Client: Which surface does the binder cover? The target is an RNA polymerase sigma factor from the Bacteroidota/Chlorobiota group.

Target sequence: MDKQKQQQLFEEIIEQHKGILFKVARTYCLNPDDQQDVIQEMMIQIWQSIHKYNDQFKISTWLYRISLNVAISFYRKSATRAEKYTGLNVHLVETTLDDKSENERQLKLLEQFISELKEIDKALMILYLENKSHAEIAEILGVSASNVGTKIGRIKEQMKKRFSQLES

Starting binder: DIIEALREFLNADDADDDTLRERMRELFRRLRPARRSSGGSSSRSPRIARMGFYVDILALLPDVIPVKTLRKLVSSVVARYQ

The two are predicted to dock like this:
Amino acid sequence: MDKQKQQQLFEEIIEQHKGILFKVARTYCLNPDDQQDVIQEMMIQIWQSIHKYNDQFKISTWLYRISLNVAISFYRKSATRAEKYTGLNVHLVETTLDDKSENERQLKLLEQFISELKEIDKALMILYLENKSHAEIAEILGVSASNVGTKIGRIKEQMKKRFSQLES
Amino acid sequence: DIIEALREFLNADDADDDTLRERMRELFRRLRPARRSSGGSSSRSPRIARMGFYVDILALLPDVIPVKTLRKLVSSVVARYQ
């Protein structure tokens, strides 16, 4: 593929589908600066991989594979770094600032639940909410379709436990 | 408008939890197709993208948590983004 055609295809894909990149970045990164960084890395990987794209798969499936791989790698690096610094400061700041209203407390609990999911379960949740079939999810994540069903059930039970226990 | 639809749900005066749960399923079903899974644009502000994220998560909950808790969460989203 010559570079001019590659640039035109890249720009078209980003114009039409950048919502995927933002959704994935938002799920894995709460910090806006980190979201910008991970989105830029997604664009680089899309650019470098676009000559391998073929129309046997939906463009959205291909983009989820790339964006999820980038986000998971970034998340692992950030989690390792956060573990290093978490023992120093984070606990003190968040506890005192977020108790000001019932609405903020409820949304904080939702965010906390999402942040506590394993990286693979975050990806599974995103794809499930996008109405991907269990077979599509299995293909994107490299797991069995029966494993997808089991993991979805487990995520729902974790939600039930978290929100029923804290909100009842 | 997503917020308007959520607000209408909160104003419903249904006494039966099963009726409320089914209305929430229908509400979220109606909201989800508007997003088209293949082509969602997020050229919208970060605030609107964050609202959409919360609404997506809320759509999982009608089958798993008490209706009372679900109404509290929906109310919190409306209050943040109205």

Consultant: A mostly helical face, where the target's Leu107, Leu110, Ile114, Met125, Leu129 and Phe163 lie among charged residues such as Lys23, Arg26 and Glu111. The binder meets it mainly with its third and fourth helices. All structures and outcomes here are computed, not measured. Each trial swaps binder residues in the parent, the best design so far.

Client: The first trial pairs Ser37Asp with Tyr54Gly. Ser37 has no steady contact, while Tyr54 rests against the target's Leu107, Leu110 and Glu111, hydrogen-bonding to that glutamate.

Consultant: The pair is predicted to weaken binding, and no reliable placement emerges. Losing the ring is the likelier cause, though the swaps are not separated.

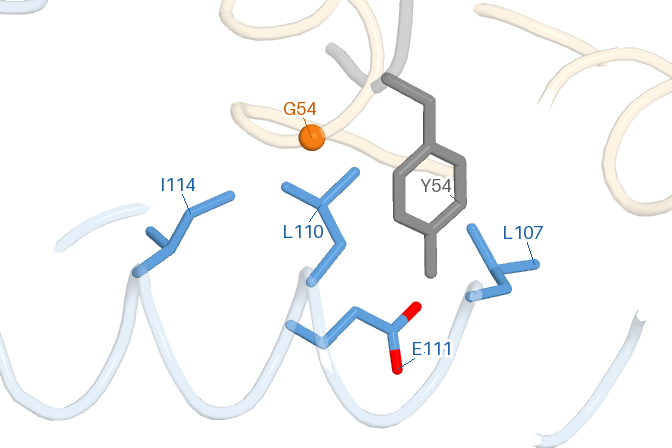
Tyr54Gly near the target's Leu107, Leu110 and Glu111, with the old side chain gray, the new residue orange and target residues blue. Here and below, any dashes link polar atoms that lie close in one sampled model; some don't hold up in repeat predictions, and the text doesn't count them.

Client: What about Ser38Thr with Ser76Leu? Ser38 grazes the target's His17; Ser76, in helix four, touches its Asn103 and Leu107 and hydrogen-bonds to Asn103.

Consultant: The score is about level, so the parent stays. Thr38 has no steady partner. Leu76 loses the hydrogen bond but reaches the target's Gln106, perhaps an even trade.

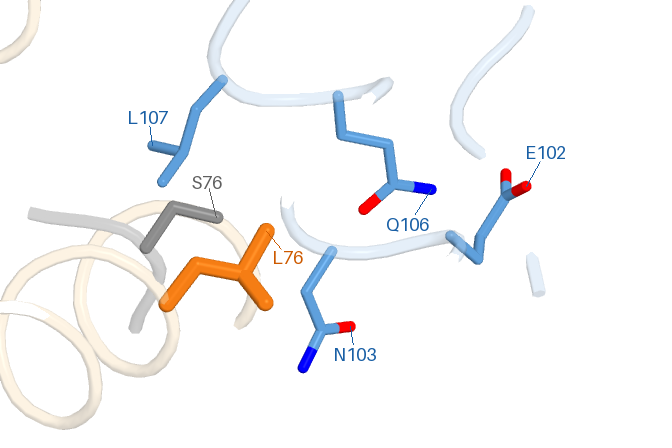
Ser76Leu beside the target's Asn103, Gln106 and Leu107.

Client: And Arg32Lys, in helix two, where the arginine just brushes the target's Asn131?

Consultant: Predicted binding is essentially unchanged, and the swap is not kept. Lysine preserves both the charge and the glancing contact.

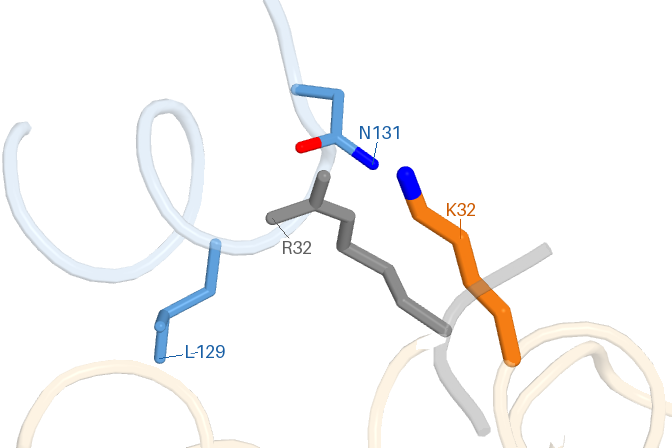
Arg32Lys near the target's Leu129 and Asn131.

Client: Arg50Glu reverses a charge in helix three. Arg50 forms a salt bridge with the target's Glu111 and lies against its Arg26.

Consultant: This is superior by the score and becomes the parent. Glu50 bridges to Arg26, though it now sits near the like-charged Glu111. The binder's Tyr54 gains a hydrogen bond to Arg26, and its Arg80 picks up Glu111. Relieving repulsion with Arg26 probably helps.

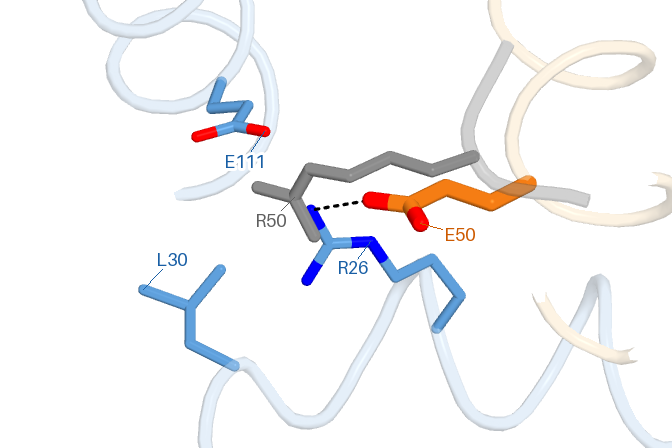
Arg50Glu with the target's Arg26 and Glu111.

Client: Next is Arg80Tyr, in helix four. Arg80 bridges to the target's Glu104 and Glu111, touches Leu107 and sits near Arg26.

Consultant: It is predicted to weaken binding. Tyr80 keeps only Leu107, and a neutral ring presumably cannot replace the attraction to the glutamates.

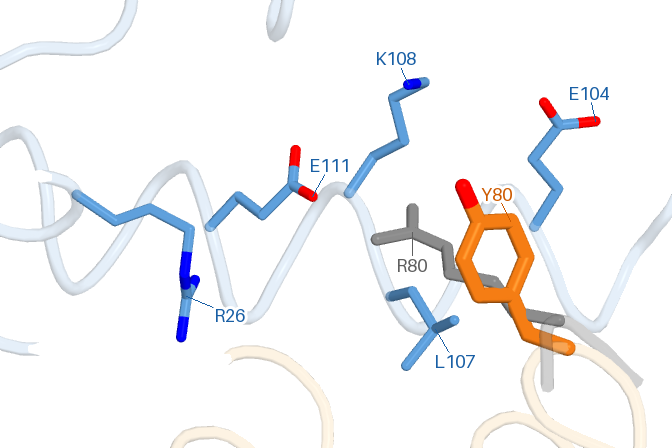
Arg80Tyr near the target's Glu104, Leu107 and Glu111.

Client: How does Lys72Trp fare? That helix-four lysine leans on the target's Gln106.

Consultant: It is inferior by the score. Trp72 keeps the contact and adds a hydrogen bond to Gln106, so the contacts do not explain the result.

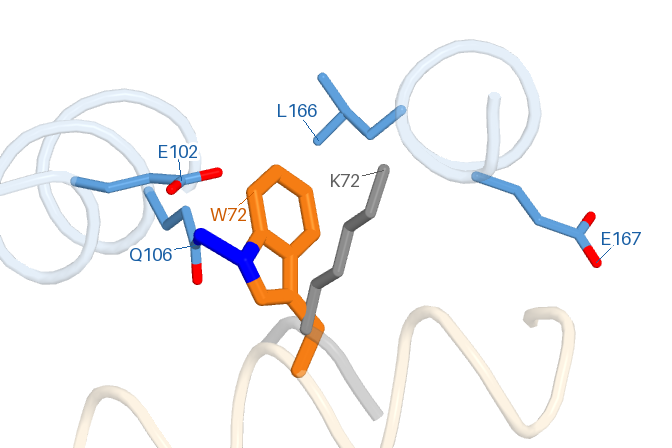
Lys72Trp beside the target's Glu102 and Gln106.

Client: Ser76Ala removes a hydroxyl. In this parent, Ser76 hydrogen-bonds to the backbone of the target's Asn103 and touches Asn103 and Leu107.

Consultant: The prediction hardly moves, and serine stays. Ala76 touches both residues without the hydrogen bond, suggesting that bond contributes little.

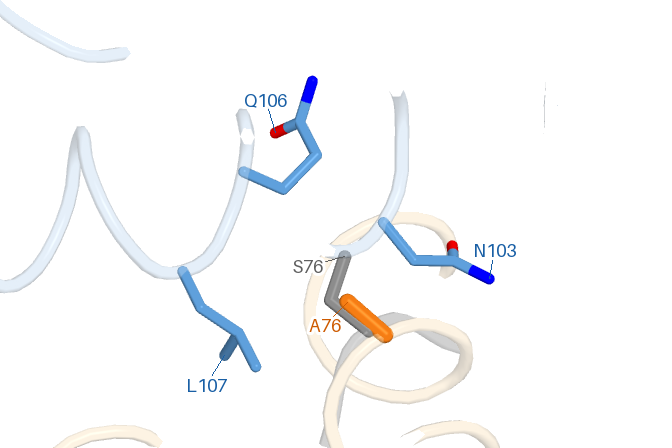
Ser76Ala against the target's Asn103 and Leu107.

Client: And Ser76His, from the same serine contacts?

Consultant: Histidine is predicted to weaken binding. It hydrogen-bonds to the target's Asn103 and reaches Gln106, but the binder shifts, and its Glu50 loses the bridge to the target's Arg26. Since leucine was tolerated, the rigid polar ring seems a likelier problem than size alone.

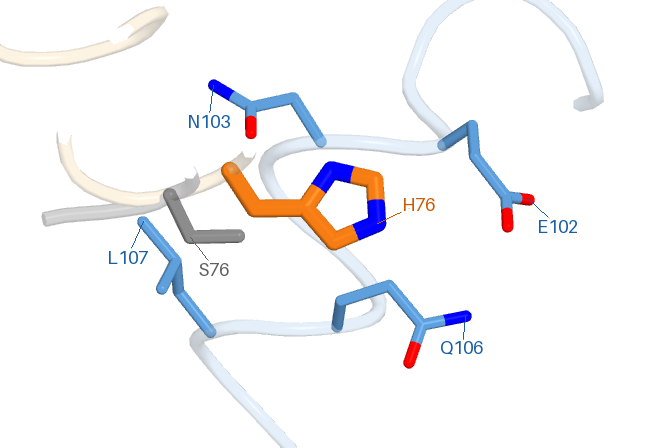
Ser76His among the target's Asn103, Gln106 and Leu107.

Client: What of Arg80Phe, replacing the arginine that touches the target's Leu107 and bridges to its Glu104 and Glu111?

Consultant: By the score, it is inferior. Phe80 touches Glu104 and Leu107 but forms no salt bridge. With the tyrosine result, this suggests the positive charge matters.

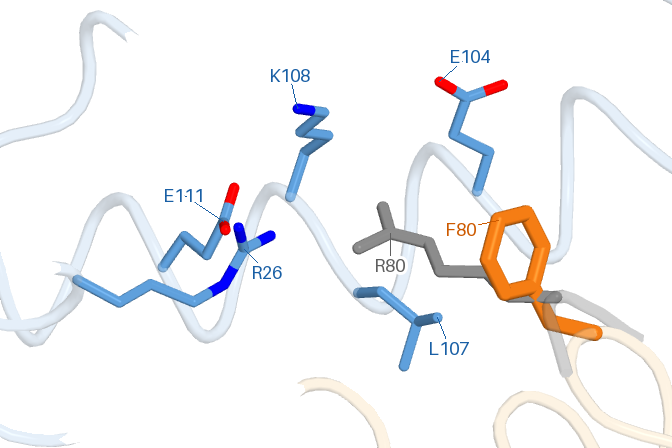
Arg80Phe near the target's Glu104, Leu107 and Glu111.

Client: Then Tyr54Arg. The helix-three tyrosine hydrogen-bonds to the target's Arg26 and Glu111 and lies against Leu107, Leu110 and Glu111.

Consultant: This is predicted to weaken binding greatly, and the model cannot place the binder with confidence. Like glycine, arginine lacks the ring that probably anchors this spot on the leucines.

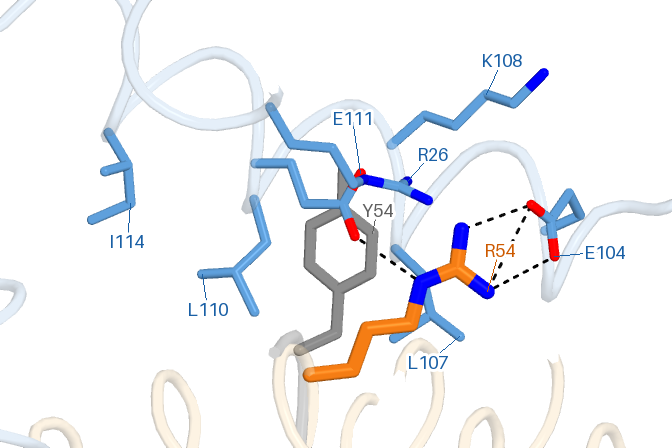
Tyr54Arg with the target's Arg26, Leu107, Leu110 and Glu111.

Client: Its neighbor Phe53 contacts the target's Lys23, Thr27 and Ile114. What does Phe53Ile do?

Consultant: The result is inferior by the score. Ile53 gives up those contacts for the target's Arg26, apparently too short to span the site.

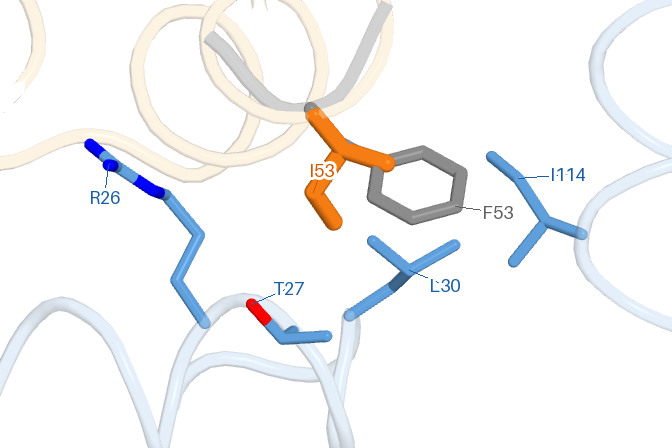
Phe53Ile near the target's Arg26, Thr27 and Ile114, with the old binder laid onto the new pose.

Client: And Phe53Trp, starting from those same phenylalanine contacts?

Consultant: Tryptophan is predicted to strengthen binding and joins the parent. It keeps them, adds the target's Arg26 and Glu111, and hydrogen-bonds to Thr27. The broader ring and its NH likely outweigh the binder's losses: Tyr54's bond to Arg26 and Arg80's bridge to Glu111.

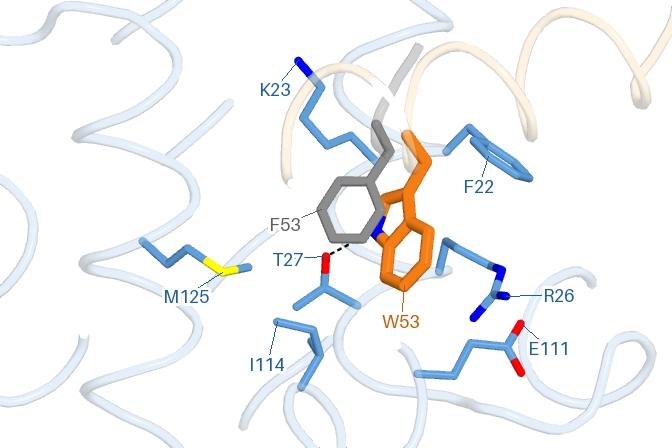
Phe53Trp among the target's Lys23, Arg26, Thr27, Glu111 and Ile114.

Client: Asp56Asn comes with Leu60Arg, both in helix three. Asp56 bridges to the target's Lys23 near its Glu130; Leu60 sits against its Tyr128, Leu129 and Met159.

Consultant: Together they are far inferior by the score. Asn56 loses the bridge, and Arg60 hydrogen-bonds to the target's Asn131 and Tyr128 backbone. The binder shifts, and its Trp53 leaves the target's Thr27 and Glu111. The lost bridge, the charge on a greasy patch, or both could be responsible.

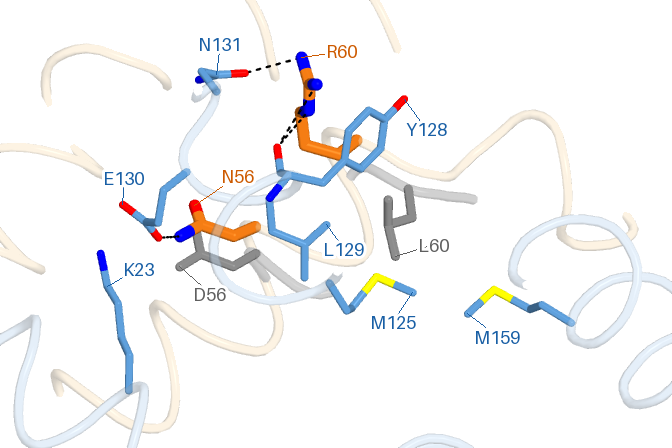
Leu60Arg and Asp56Asn near the target's Lys23, Tyr128, Leu129 and Asn131.

Client: What about Val64Ala with Ala79Gly? Val64, in a loop, touches the target's Lys156, Met159 and Lys160; Ala79, in helix four, touches its Asn103.

Consultant: They are predicted to weaken binding. Ala64 only skims the lysines, and Gly79 has no steady contact. Lost packing is plausible, and glycine may also loosen the helix, but neither swap is isolated.

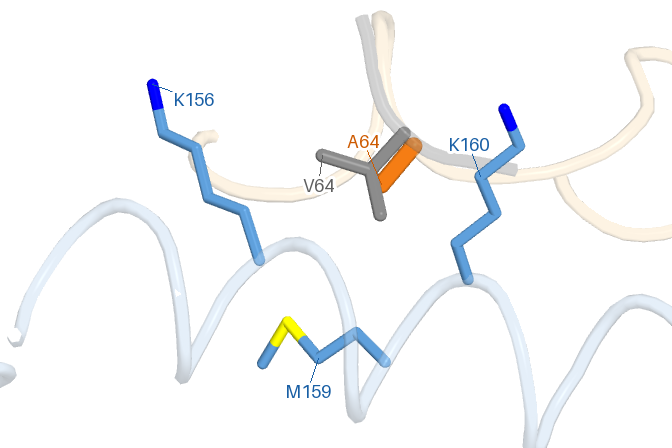
Val64Ala beside the target's Lys156, Met159 and Lys160.

Client: Ile57Met comes with Leu60Phe in helix three. Ile57 touches the target's Leu110 and Ile114, and Leu60 its Tyr128, Leu129 and Met159.

Consultant: The pair is superior by the score and is kept. Met57 holds Ile114 and trades Leu110 for the target's Met125. Phe60 keeps Tyr128 and Leu129, leaves Met159, and reaches the target's Met125, Ile155 and Lys156. They probably fill this nonpolar patch more fully, though the credit cannot be divided.

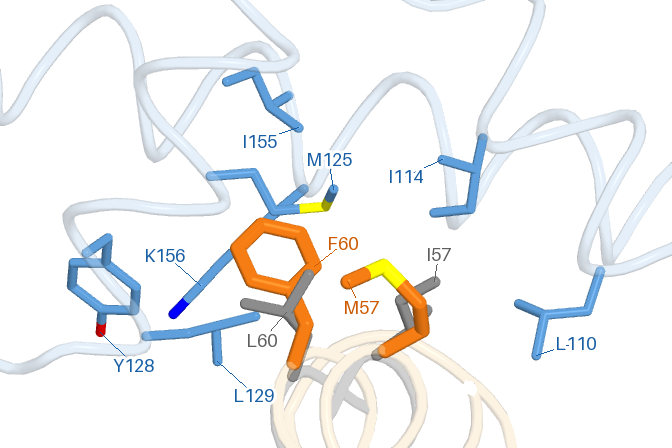
Leu60Phe and Ile57Met among the target's Ile114, Met125, Tyr128, Leu129 and Ile155.

Client: Which design is best overall?

Consultant: The one carrying Arg50Glu, Phe53Trp, Ile57Met and Leu60Phe. It is far superior to the start by the score, with a confidently predicted interface.

Final binder: DIIEALREFLNADDADDDTLRERMRELFRRLRPARRSSGGSSSRSPRIAEMGWYVDMLAFLPDVIPVKTLRKLVSSVVARYQ

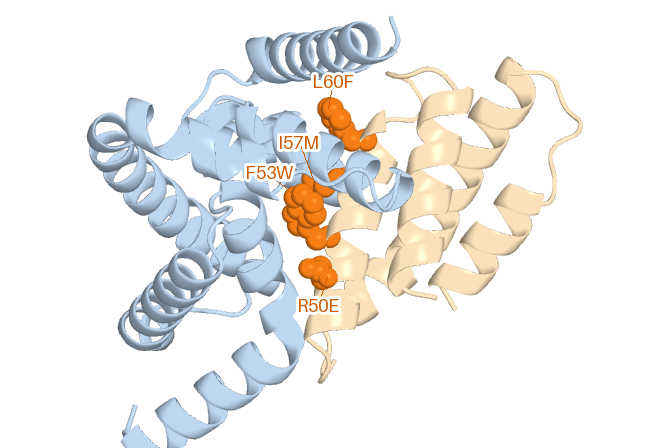
The final complex, with the target pale blue, the binder pale orange and side chains that differ from the start as orange spheres.

Client: So what does this target want from a binder?

Consultant: The predictions favor large, mostly nonpolar side chains along the binder's third helix. That means tryptophan at 53, bonding to the target's Thr27; tyrosine at 54, by its Leu107 and Glu111; and methionine at 57 with phenylalanine at 60, around its Met125. The binder's Leu61, Ile65 and Leu73 cover the target's Phe163, though they go untested.

Among the binder's charges, they favor arginine at 80, facing the target's Glu104, and glutamate over arginine at 50, although the bridge to the target's Arg26 is absent from the final model. Binder position 76 tolerates serine, alanine or leucine.

They disfavor replacing the binder's Tyr54 with arginine, shrinking 53 to isoleucine, and putting tryptophan at 72, histidine at 76 or aromatic rings at 80. On evidence from paired swaps only, they also disfavor glycine at 54, neutralizing 56 while charging 60, and trimming 64 and 79.